How a Helical Minibinder Meets the C-Terminal Domain of a Bacterial Alpha-L-Fucosidase

A loop histidine gives this site its character: an aromatic, polar side chain that can take both hydrogen bonds and packing, set beside glycine, phenylalanine and cysteine. Around it the surface changes quickly, from strands offering tyrosine, valine and isoleucine to loops rich in phenylalanine and proline. The target is the alpha-L-fucosidase C-terminal domain-containing protein from Bacillota. The binder is a minibinder of 94 residues with three helices. Every structure and every outcome described here is computed, not measured, and whether any of these designs really binds is unknown.

Target sequence: MRYTVNNNAIYATVLNYPENGQVKLTSFAKKDPCFVPCFHGIIKDIVALGFDEEIKWNHSTDALEISTTTIHSELPVVFKIILD

Starting binder sequence: GNLAAVKLESEDDVLDLVRAAIDRAAEALRVARKGGKRSKREGRRLLQEALRALYKVDVWNMNHDKFSKKFERRHHKLIKILLKYIRQTRKALN

This is the structural model for those sequences.
């Protein structure tokens, strides 16, 4: 996994995209807001760059979970995580 | 200026950015508490600068596997202060 930030978006690069389309990002945990690492933003929406699929996601206290059904890639997949 | 433009190369750089974000959020709170539309607009601008710095800190932390115990303690203390100022500023802006 690799992360970059620009303006109000975090770009999450999934280097080895899973065949089952299930991605779990524990770096976005909200358990203890002072613990490191911990994410302190509010997620507005998520898009997969270069793909049309409407991304299903859930941001729990433990992780950001992303579920895709039509995305299959042997190359890295970048999710643009849009912050509020 | 633009706190989010600062380059982060070490744990100390991250702590310095959190301290700068605290200063910015504290000023946002002071300005927001003056009331009136102009002061609240400026308070929102200052708060957004502090939040963008916080997101940069978050991303730096996400890209690292391990942190020194000193960093964990100092980061924990400083983030607690920053989040308090952010929460109070949001309340003052309502």
């Amino acid at each position: 996994m690799r992360y970059t930030v620009n303006n109000n978006a975090i770009y999450a690069t999934v280097l080895n995209y899973p065949e089952n389309g299930q991605v779990k990002l524990t770096s976005f945990a909200k358990k203890d807001p002072c613990f490191v690492p911990c994410f302190h933003g509010i997620i507005k929406d998520i898009v997969a760059l270069g793909f049309d699929e409407e991304i299903k996601w859930n941001h729990s206290t433990d992780a950001l979970e992303i579920s895709t059904t039509t995305i299959h890639s042997e190359l890295p997949v970048v999710f643009k995580i849009i912050l509020d | 200026g633009n706190l989010a433009a600062v380059k982060l190369e070490s744990e100390d750089d991250v702590l310095d950015l959190v301290r700068a974000a605290i200063d910015r959020a504290a000023e946002a709170l002071r300005v927001a508490r003056k009331g009136g539309k102009r002061s609240k607009r400026e308070g929102r601008r200052l708060l957004q600068e502090a939040l963008r710095a916080l997101y940069k800190v978050d991303v730096w932390n996400m890209n690292h596997d391990k942190f020194s115990k000193k960093f964990e303690r100092r980061h924990h203390k400083l983030i607690k202060i920053l989040l308090k100022y952010i929460r109070q500023t949001r309340k003052a802006l309502n």

The histidine is the target's His40. In the starting model, Asp58 on the binder's helix 2 hydrogen-bonds to both its side chain and its backbone, while the binder's Leu54 and Leu83 pack against it. Further along helix 2, Val59 sits among the target's Tyr3, Thr4, Val5 and Ile10, and Met62 lies against Tyr3, Ser27, Phe28 and Phe39. Helix 3 covers the target's loop from Pro33 to Val36. Each mutant below is compared with the running best, which at first is this starting design.

The first mutant carries A21I, on helix 1. The change seems to do nothing to predicted binding, and the running best stays. Neither the binder's original alanine nor the new isoleucine has a steady contact with the target. The likely reason for the flat result is simply that the added hydrophobic bulk lies away from the interface.

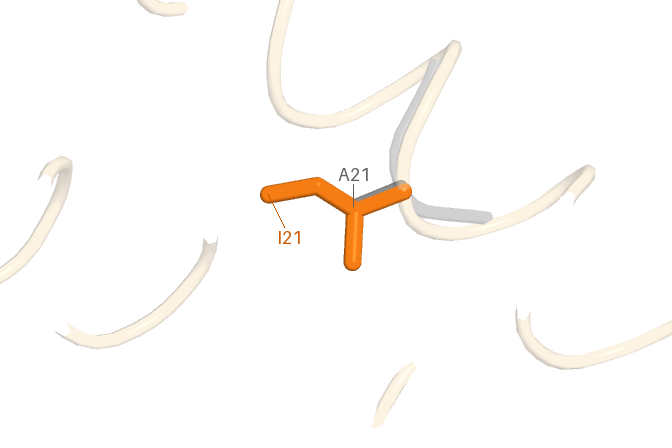
The A21I replacement, with the old side chain in gray and the new one in orange; no target residue, which would be blue, is close enough to be drawn. These views use one predicted model apiece and draw its polar contacts as dashes; a bond that most other predictions lack is treated as absent in the text.

The next mutant is N63I, on helix 2. Predicted binding by this variant resembles that of the running best, which is kept. The binder's Asn63 hydrogen-bonds to the backbone of the target's Tyr3 and packs on its side chain; Ile63 cannot make that bond and keeps only a slight touch. Elsewhere, the binder's Tyr55 gains a hydrogen bond to the backbone of the target's Asp84, which may offset the loss.

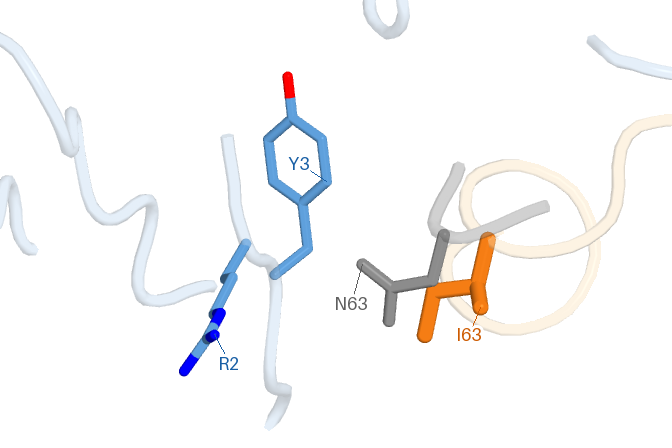
The N63I replacement beside the target's Arg2 and Tyr3.

L83G follows, on helix 3. Should it be made, recognition of the target is predicted to continue about unaltered, so the running best stands. The binder's Leu83 packs on the target's Pro33 and His40, and glycine, with no side chain, gives up both contacts. The inference is that this hydrophobic patch adds little that the rest of the interface does not already supply.

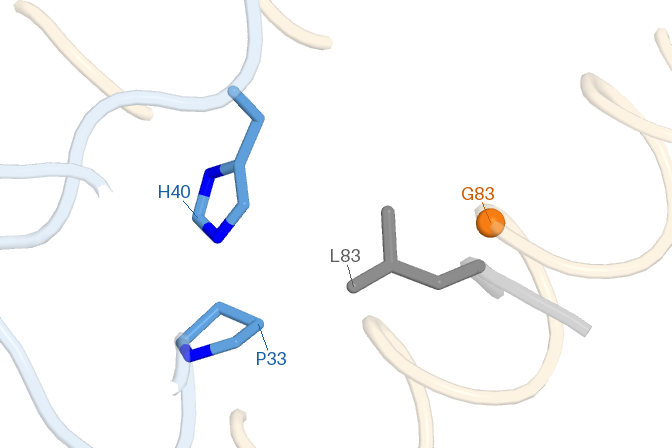
The L83G replacement beside the target's Pro33 and His40.

The next replacement, D58L, falls at the center of the site. Given D58L, the variant is expected to fall far short of the running best in binding the target, and it is set aside. The binder's Asp58 had hydrogen-bonded to the side chain and backbone of the target's His40. With leucine the model no longer settles on a trustworthy arrangement of the two proteins, so new contacts cannot be read. A probable reason is that leucine's nonpolar side chain cannot form hydrogen bonds with the histidine.

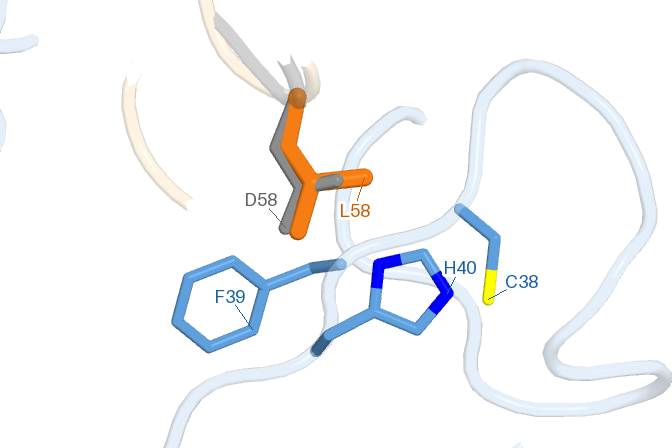
The D58L replacement, laid onto the earlier design's pose, beside the target's Cys38, Phe39 and His40.

I79L exchanges one branched hydrophobic residue for another on helix 3. With the running best as the baseline, it keeps predicted affinity for the target about level, and nothing is carried forward. The binder's Ile79 packs on the target's Cys34; Leu79 does the same and also reaches His40. The two side chains are alike in size and greasiness, which probably explains why the extra contact changes so little.

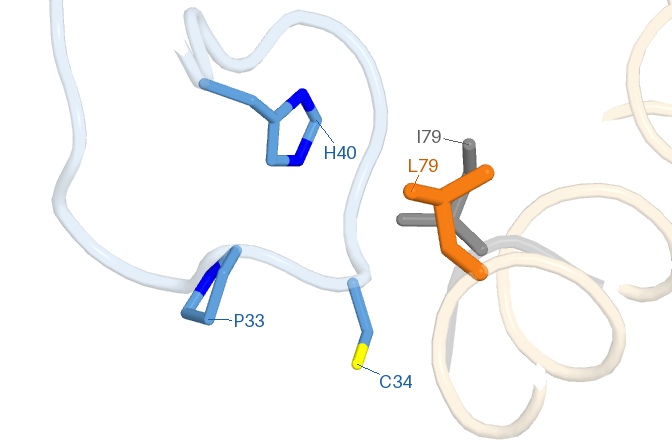
The I79L replacement beside the target's Pro33, Cys34 and His40.

D58N returns to the residue facing His40. Applied to this binder, it yields a predicted binder of the target about equivalent to the running best, which remains in place. Asn58 keeps the hydrogen bonds to the side chain and backbone of the target's His40 and adds packing on Phe39. Set beside the leucine mutant, this suggests that the position needs a polar side chain able to hydrogen-bond, and that a negative charge is not essential.

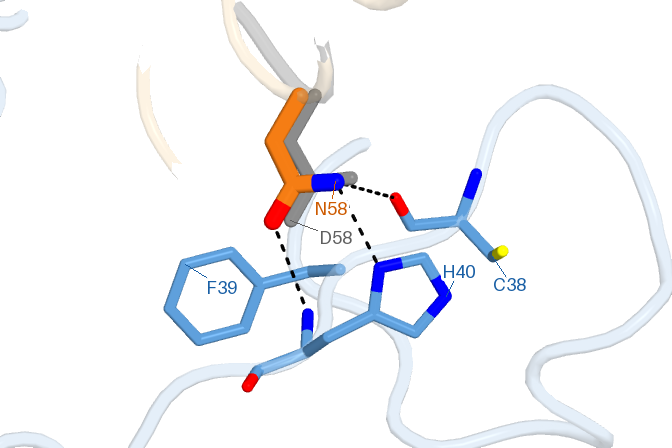
The D58N replacement beside the target's Cys38, Phe39 and His40.

Q48H lies on helix 2, facing a target loop. The change seems to do nothing appreciable to predicted binding, and the running best is unchanged. The binder's Gln48 hydrogen-bonds to the target's Asn8, whereas His48 only grazes it. A single polar contact at this spot therefore appears dispensable, perhaps because its loss is small against the whole interface.

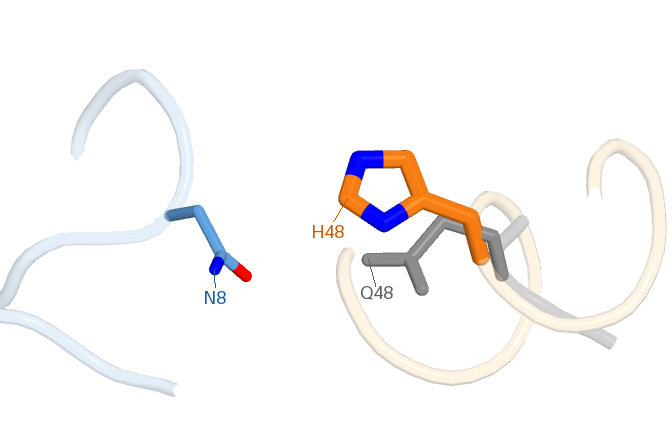
The Q48H replacement beside the target's Asn8.

K80R, on helix 3, swaps one positively charged residue for another. Predicted binding by the variant resembles that of the running best, and the starting sequence is still the one to beat. Both Lys80 and Arg80 of the binder pack on the target's Cys34. With charge and contact both preserved, an even result is what simple chemistry would suggest.

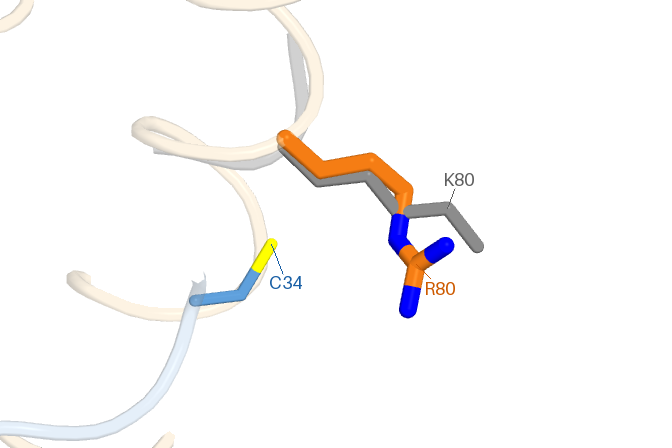
The K80R replacement beside the target's Cys34.

N63D puts an acid where isoleucine was tried before. Should it be made, recognition of the target is predicted to deteriorate, and the replacement is dropped. Asp63 keeps the hydrogen bond to the backbone of the target's Tyr3 but loses the packing on that residue. The contacts do not explain the setback: the isoleucine mutant lost more at this position and held level. The new negative charge is a possible cause, but not a demonstrated one.

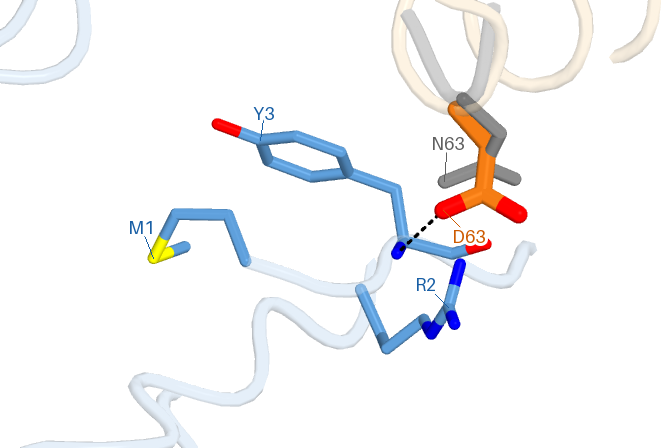
The N63D replacement in the starting design, beside the target's Met1, Arg2 and Tyr3.

E72M replaces a charged residue on helix 3. Given E72M, the variant is expected to surpass the running best in binding the target, and it becomes the new running best. The binder's Glu72 had scarcely met the target's Val36; Met72 packs on Phe35, Val36 and Pro37. A flexible, nonpolar side chain plausibly suits this hydrophobic loop better than a charged one. Nearby contacts shift too, with the binder's Phe67 and His75 now packing on Pro37.

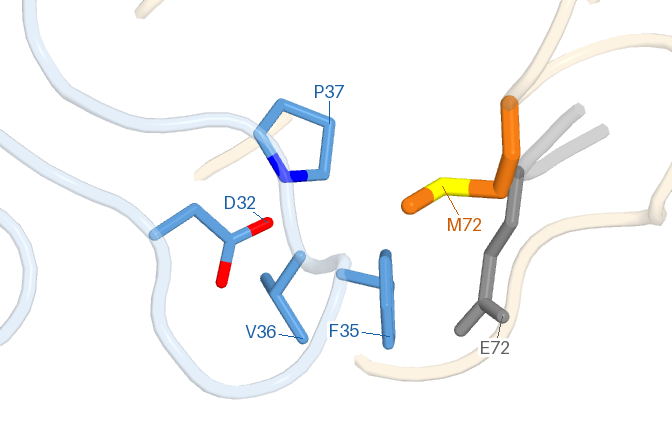
The E72M replacement beside the target's Asp32, Phe35, Val36 and Pro37.

With Met72 in place, V59L enlarges a residue in the middle of helix 2. Taking the running best as the baseline, it lowers predicted affinity for the target by a large margin, and valine is retained. The binder's Val59 packs on the target's Tyr3, Thr4, Val5 and Ile10; Leu59 keeps the first three and loses Ile10. That loss looks too small to account for the whole drop, though the longer side chain may fit poorly in a space that suits valine.

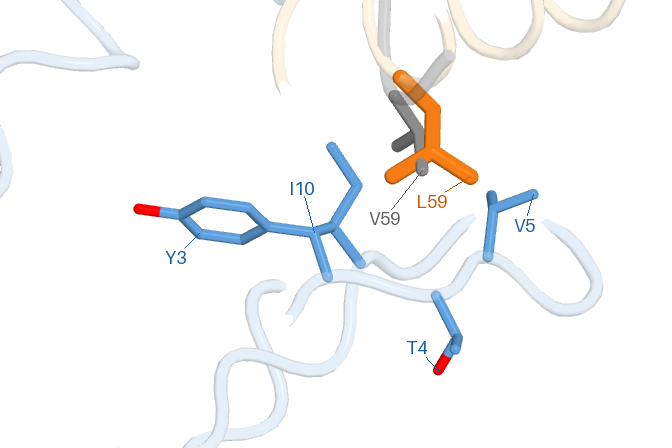
The V59L replacement beside the target's Tyr3, Thr4, Val5 and Ile10.

H75G strips a side chain from helix 3. Applied to the running best, it yields a predicted binder of the target of about equal strength, so His75 stays. The histidine packs on the target's Pro37, while Gly75 only brushes Phe35. The binder's Asn61 meanwhile gains a hydrogen bond to the backbone of Phe35, and such rearrangement may make up for the missing ring.

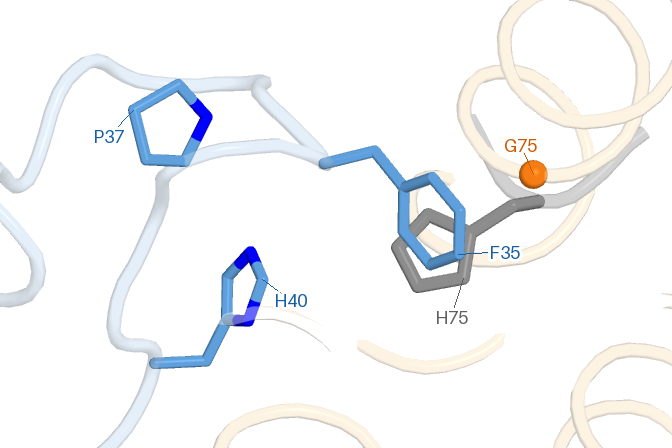
The H75G replacement beside the target's Phe35, Pro37 and His40.

M72Y tests an aromatic residue at the position just changed. It seems to do nothing of note to predicted binding, and Met72 is kept. Tyr72 still packs on the target's Phe35, Val36 and Pro37, and it adds packing and a hydrogen bond to Asp32. The shared feature is a largely hydrophobic surface against the loop, which may be why the extra polar contact makes no visible difference.

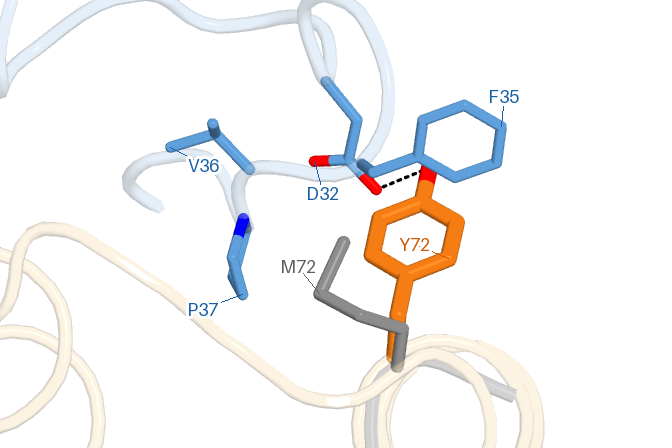
The M72Y replacement beside the target's Asp32, Phe35, Val36 and Pro37.

Y55W exchanges one aromatic residue for another on helix 2. Predicted binding by this variant surpasses that of the running best, so Trp55 joins Met72 in the design carried forward. The binder's Tyr55 had packed on the target's Leu83 and hydrogen-bonded to the backbone of Asp84; Trp55 packs on Asn8, Leu83 and Asp84 without that bond. The tyrosine's hydrogen bond is evidently not needed in the model, but the contacts alone do not settle why the exchange helps.

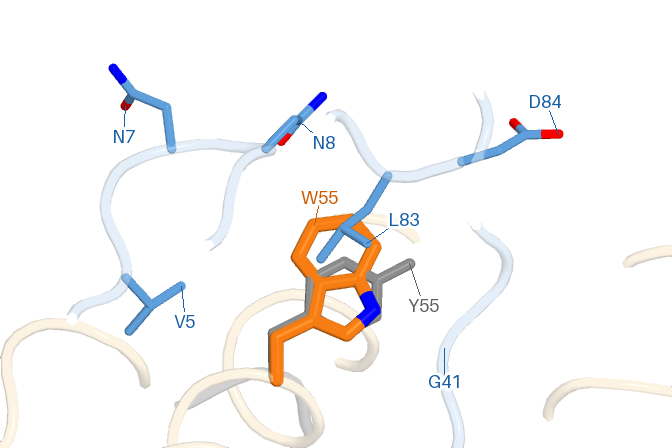
The Y55W replacement beside the target's Val5, Asn7, Asn8, Gly41, Leu83 and Asp84.

N63D is now tried again, in the design holding Trp55 and Met72. Should it be made here, recognition of the target is predicted to continue much as before, and Asn63 remains. This time Asp63 loses the hydrogen bond to the backbone of the target's Tyr3 and barely meets that residue, while the binder's Arg90 gains a salt bridge with Asp84. The same replacement did worse in the starting design, so its effect seems to depend on the surrounding sequence, and the contacts do not show how.

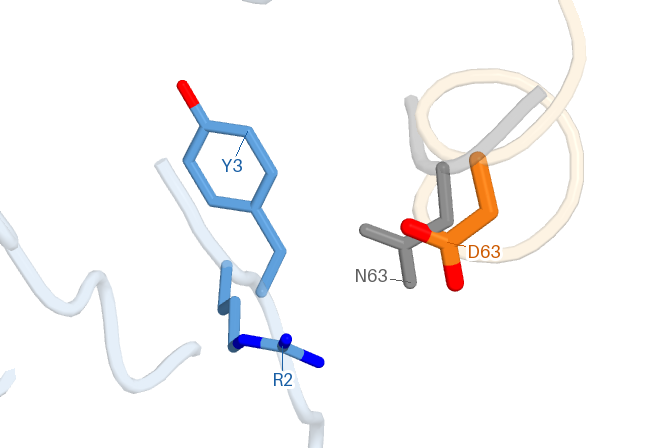
The N63D replacement in the design with Trp55 and Met72, beside the target's Arg2 and Tyr3.

M62W brings a large aromatic residue to helix 2. Given M62W, the variant is expected to fall short of the running best in binding the target, and Met62 is kept. The methionine packs on the target's Tyr3, Ser27, Phe28 and Phe39. Trp62 retains all of these, adds Ile10, and hydrogen-bonds to the backbones of Ser27 and Cys38. More contacts do not bring better predicted binding here; one possible reason is that the bulky, rigid ring is harder to accommodate than methionine.

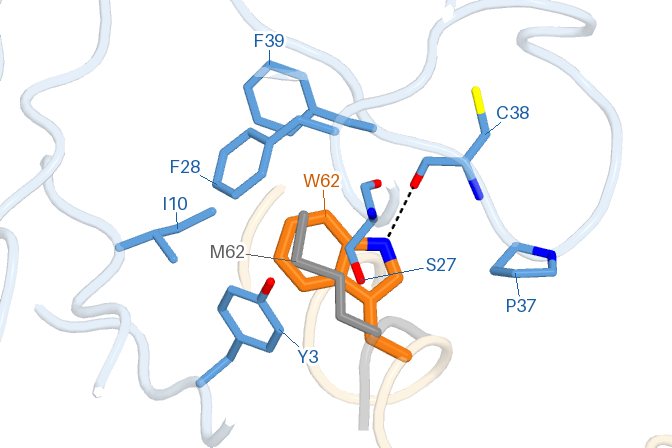
The M62W replacement beside the target's Tyr3, Ile10, Ser27, Phe28, Pro37, Cys38 and Phe39.

L51D places an acid on helix 2, near the target's Asp84. Against the running best, it lowers predicted affinity for the target drastically, and leucine stays. The binder's Leu51 touches Asp84 only lightly, yet with Asp51 the model finds no dependable placement of the binder. A negative charge near the target's own acid is probably unfavorable, though so light a contact does not fully explain so large a loss.

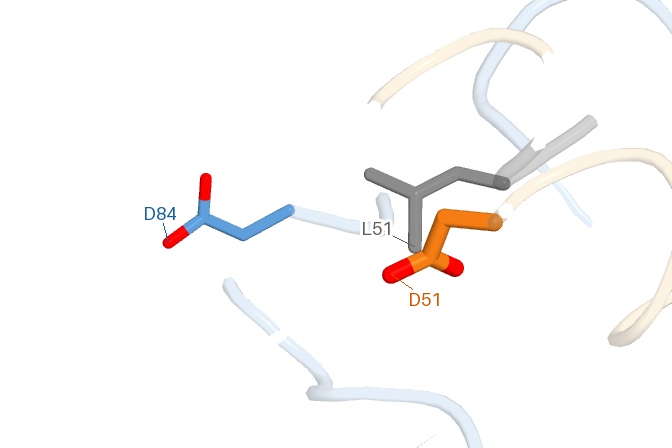
The L51D replacement, laid onto the earlier design's pose, beside the target's Asp84.

W55A removes most of the side chain introduced by Y55W. Applied to the running best, it yields a predicted binder of the target about equivalent to it, and Trp55 is retained. Trp55 packs on the target's Asn8, Leu83 and Asp84, while Ala55 only lightly meets Val5 and Leu83. The tryptophan's broad contact thus seems not to be essential, and its size cannot be taken as the reason it outdid tyrosine.

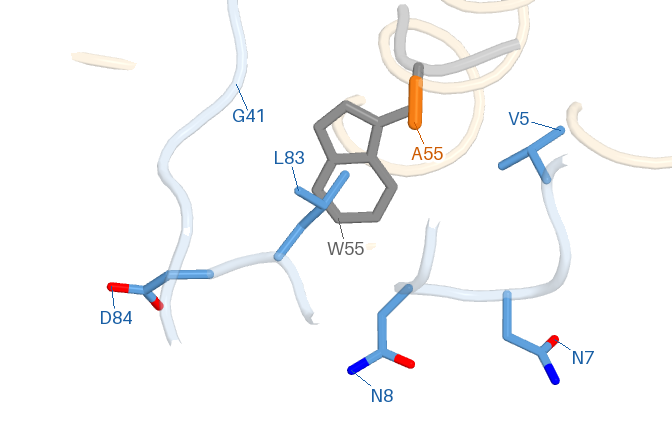
The W55A replacement beside the target's Val5, Asn7, Asn8, Gly41, Leu83 and Asp84.

The best design overall is therefore the starting binder with Y55W/E72M, and it is predicted to bind far better than the start.

Final binder sequence: GNLAAVKLESEDDVLDLVRAAIDRAAEALRVARKGGKRSKREGRRLLQEALRALWKVDVWNMNHDKFSKKFMRRHHKLIKILLKYIRQTRKALN

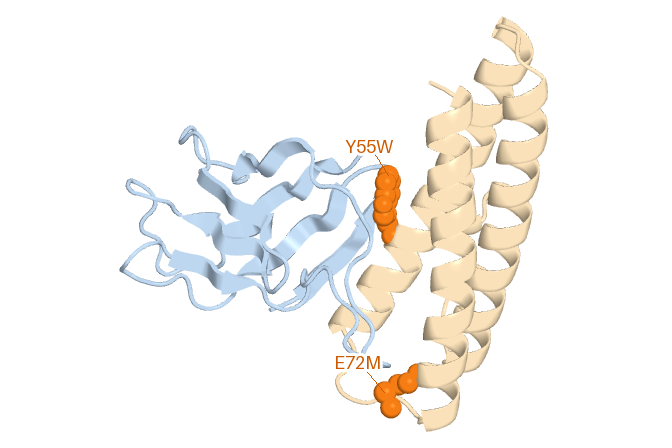
The whole final complex, with the target in pale blue, the binder in pale orange, and the side chains that differ from the start, Trp55 and Met72, as orange spheres.

What this target wants, as far as the predictions go, is a helix 2 that carries most of the interface and a helix 3 that covers the loop from Cys34 to Pro37. At binder position 58, opposite His40, they favor a side chain that can hydrogen-bond: aspartate and asparagine serve alike, and leucine is to be avoided. At position 59, among Tyr3, Thr4, Val5 and Ile10, they favor compact valine over leucine. At position 62, flexible methionine is preferred to tryptophan, even though tryptophan makes more contacts. Position 51 should stay leucine and not become an acid.

At position 72, facing Phe35, Val36 and Pro37, methionine is favored over glutamate, and tyrosine does as well as methionine. Position 55 is less clear: tryptophan outdoes tyrosine, but alanine matches tryptophan, so a large side chain is not shown to be necessary. At position 63, asparagine is a safe choice, isoleucine is tolerated in the starting design, and aspartate carries a risk that varies with the background.

The single replacements tried at positions 21, 48, 75, 79, 80 and 83 change little, which leaves some freedom there, though combinations of them are untested. The broader lesson is that counting contacts is a poor guide on this surface. The predictions favor keeping the hydrogen-bonding partner for His40, matching nonpolar side chains to the hydrophobic loop, and avoiding extra bulk at positions 59 and 62.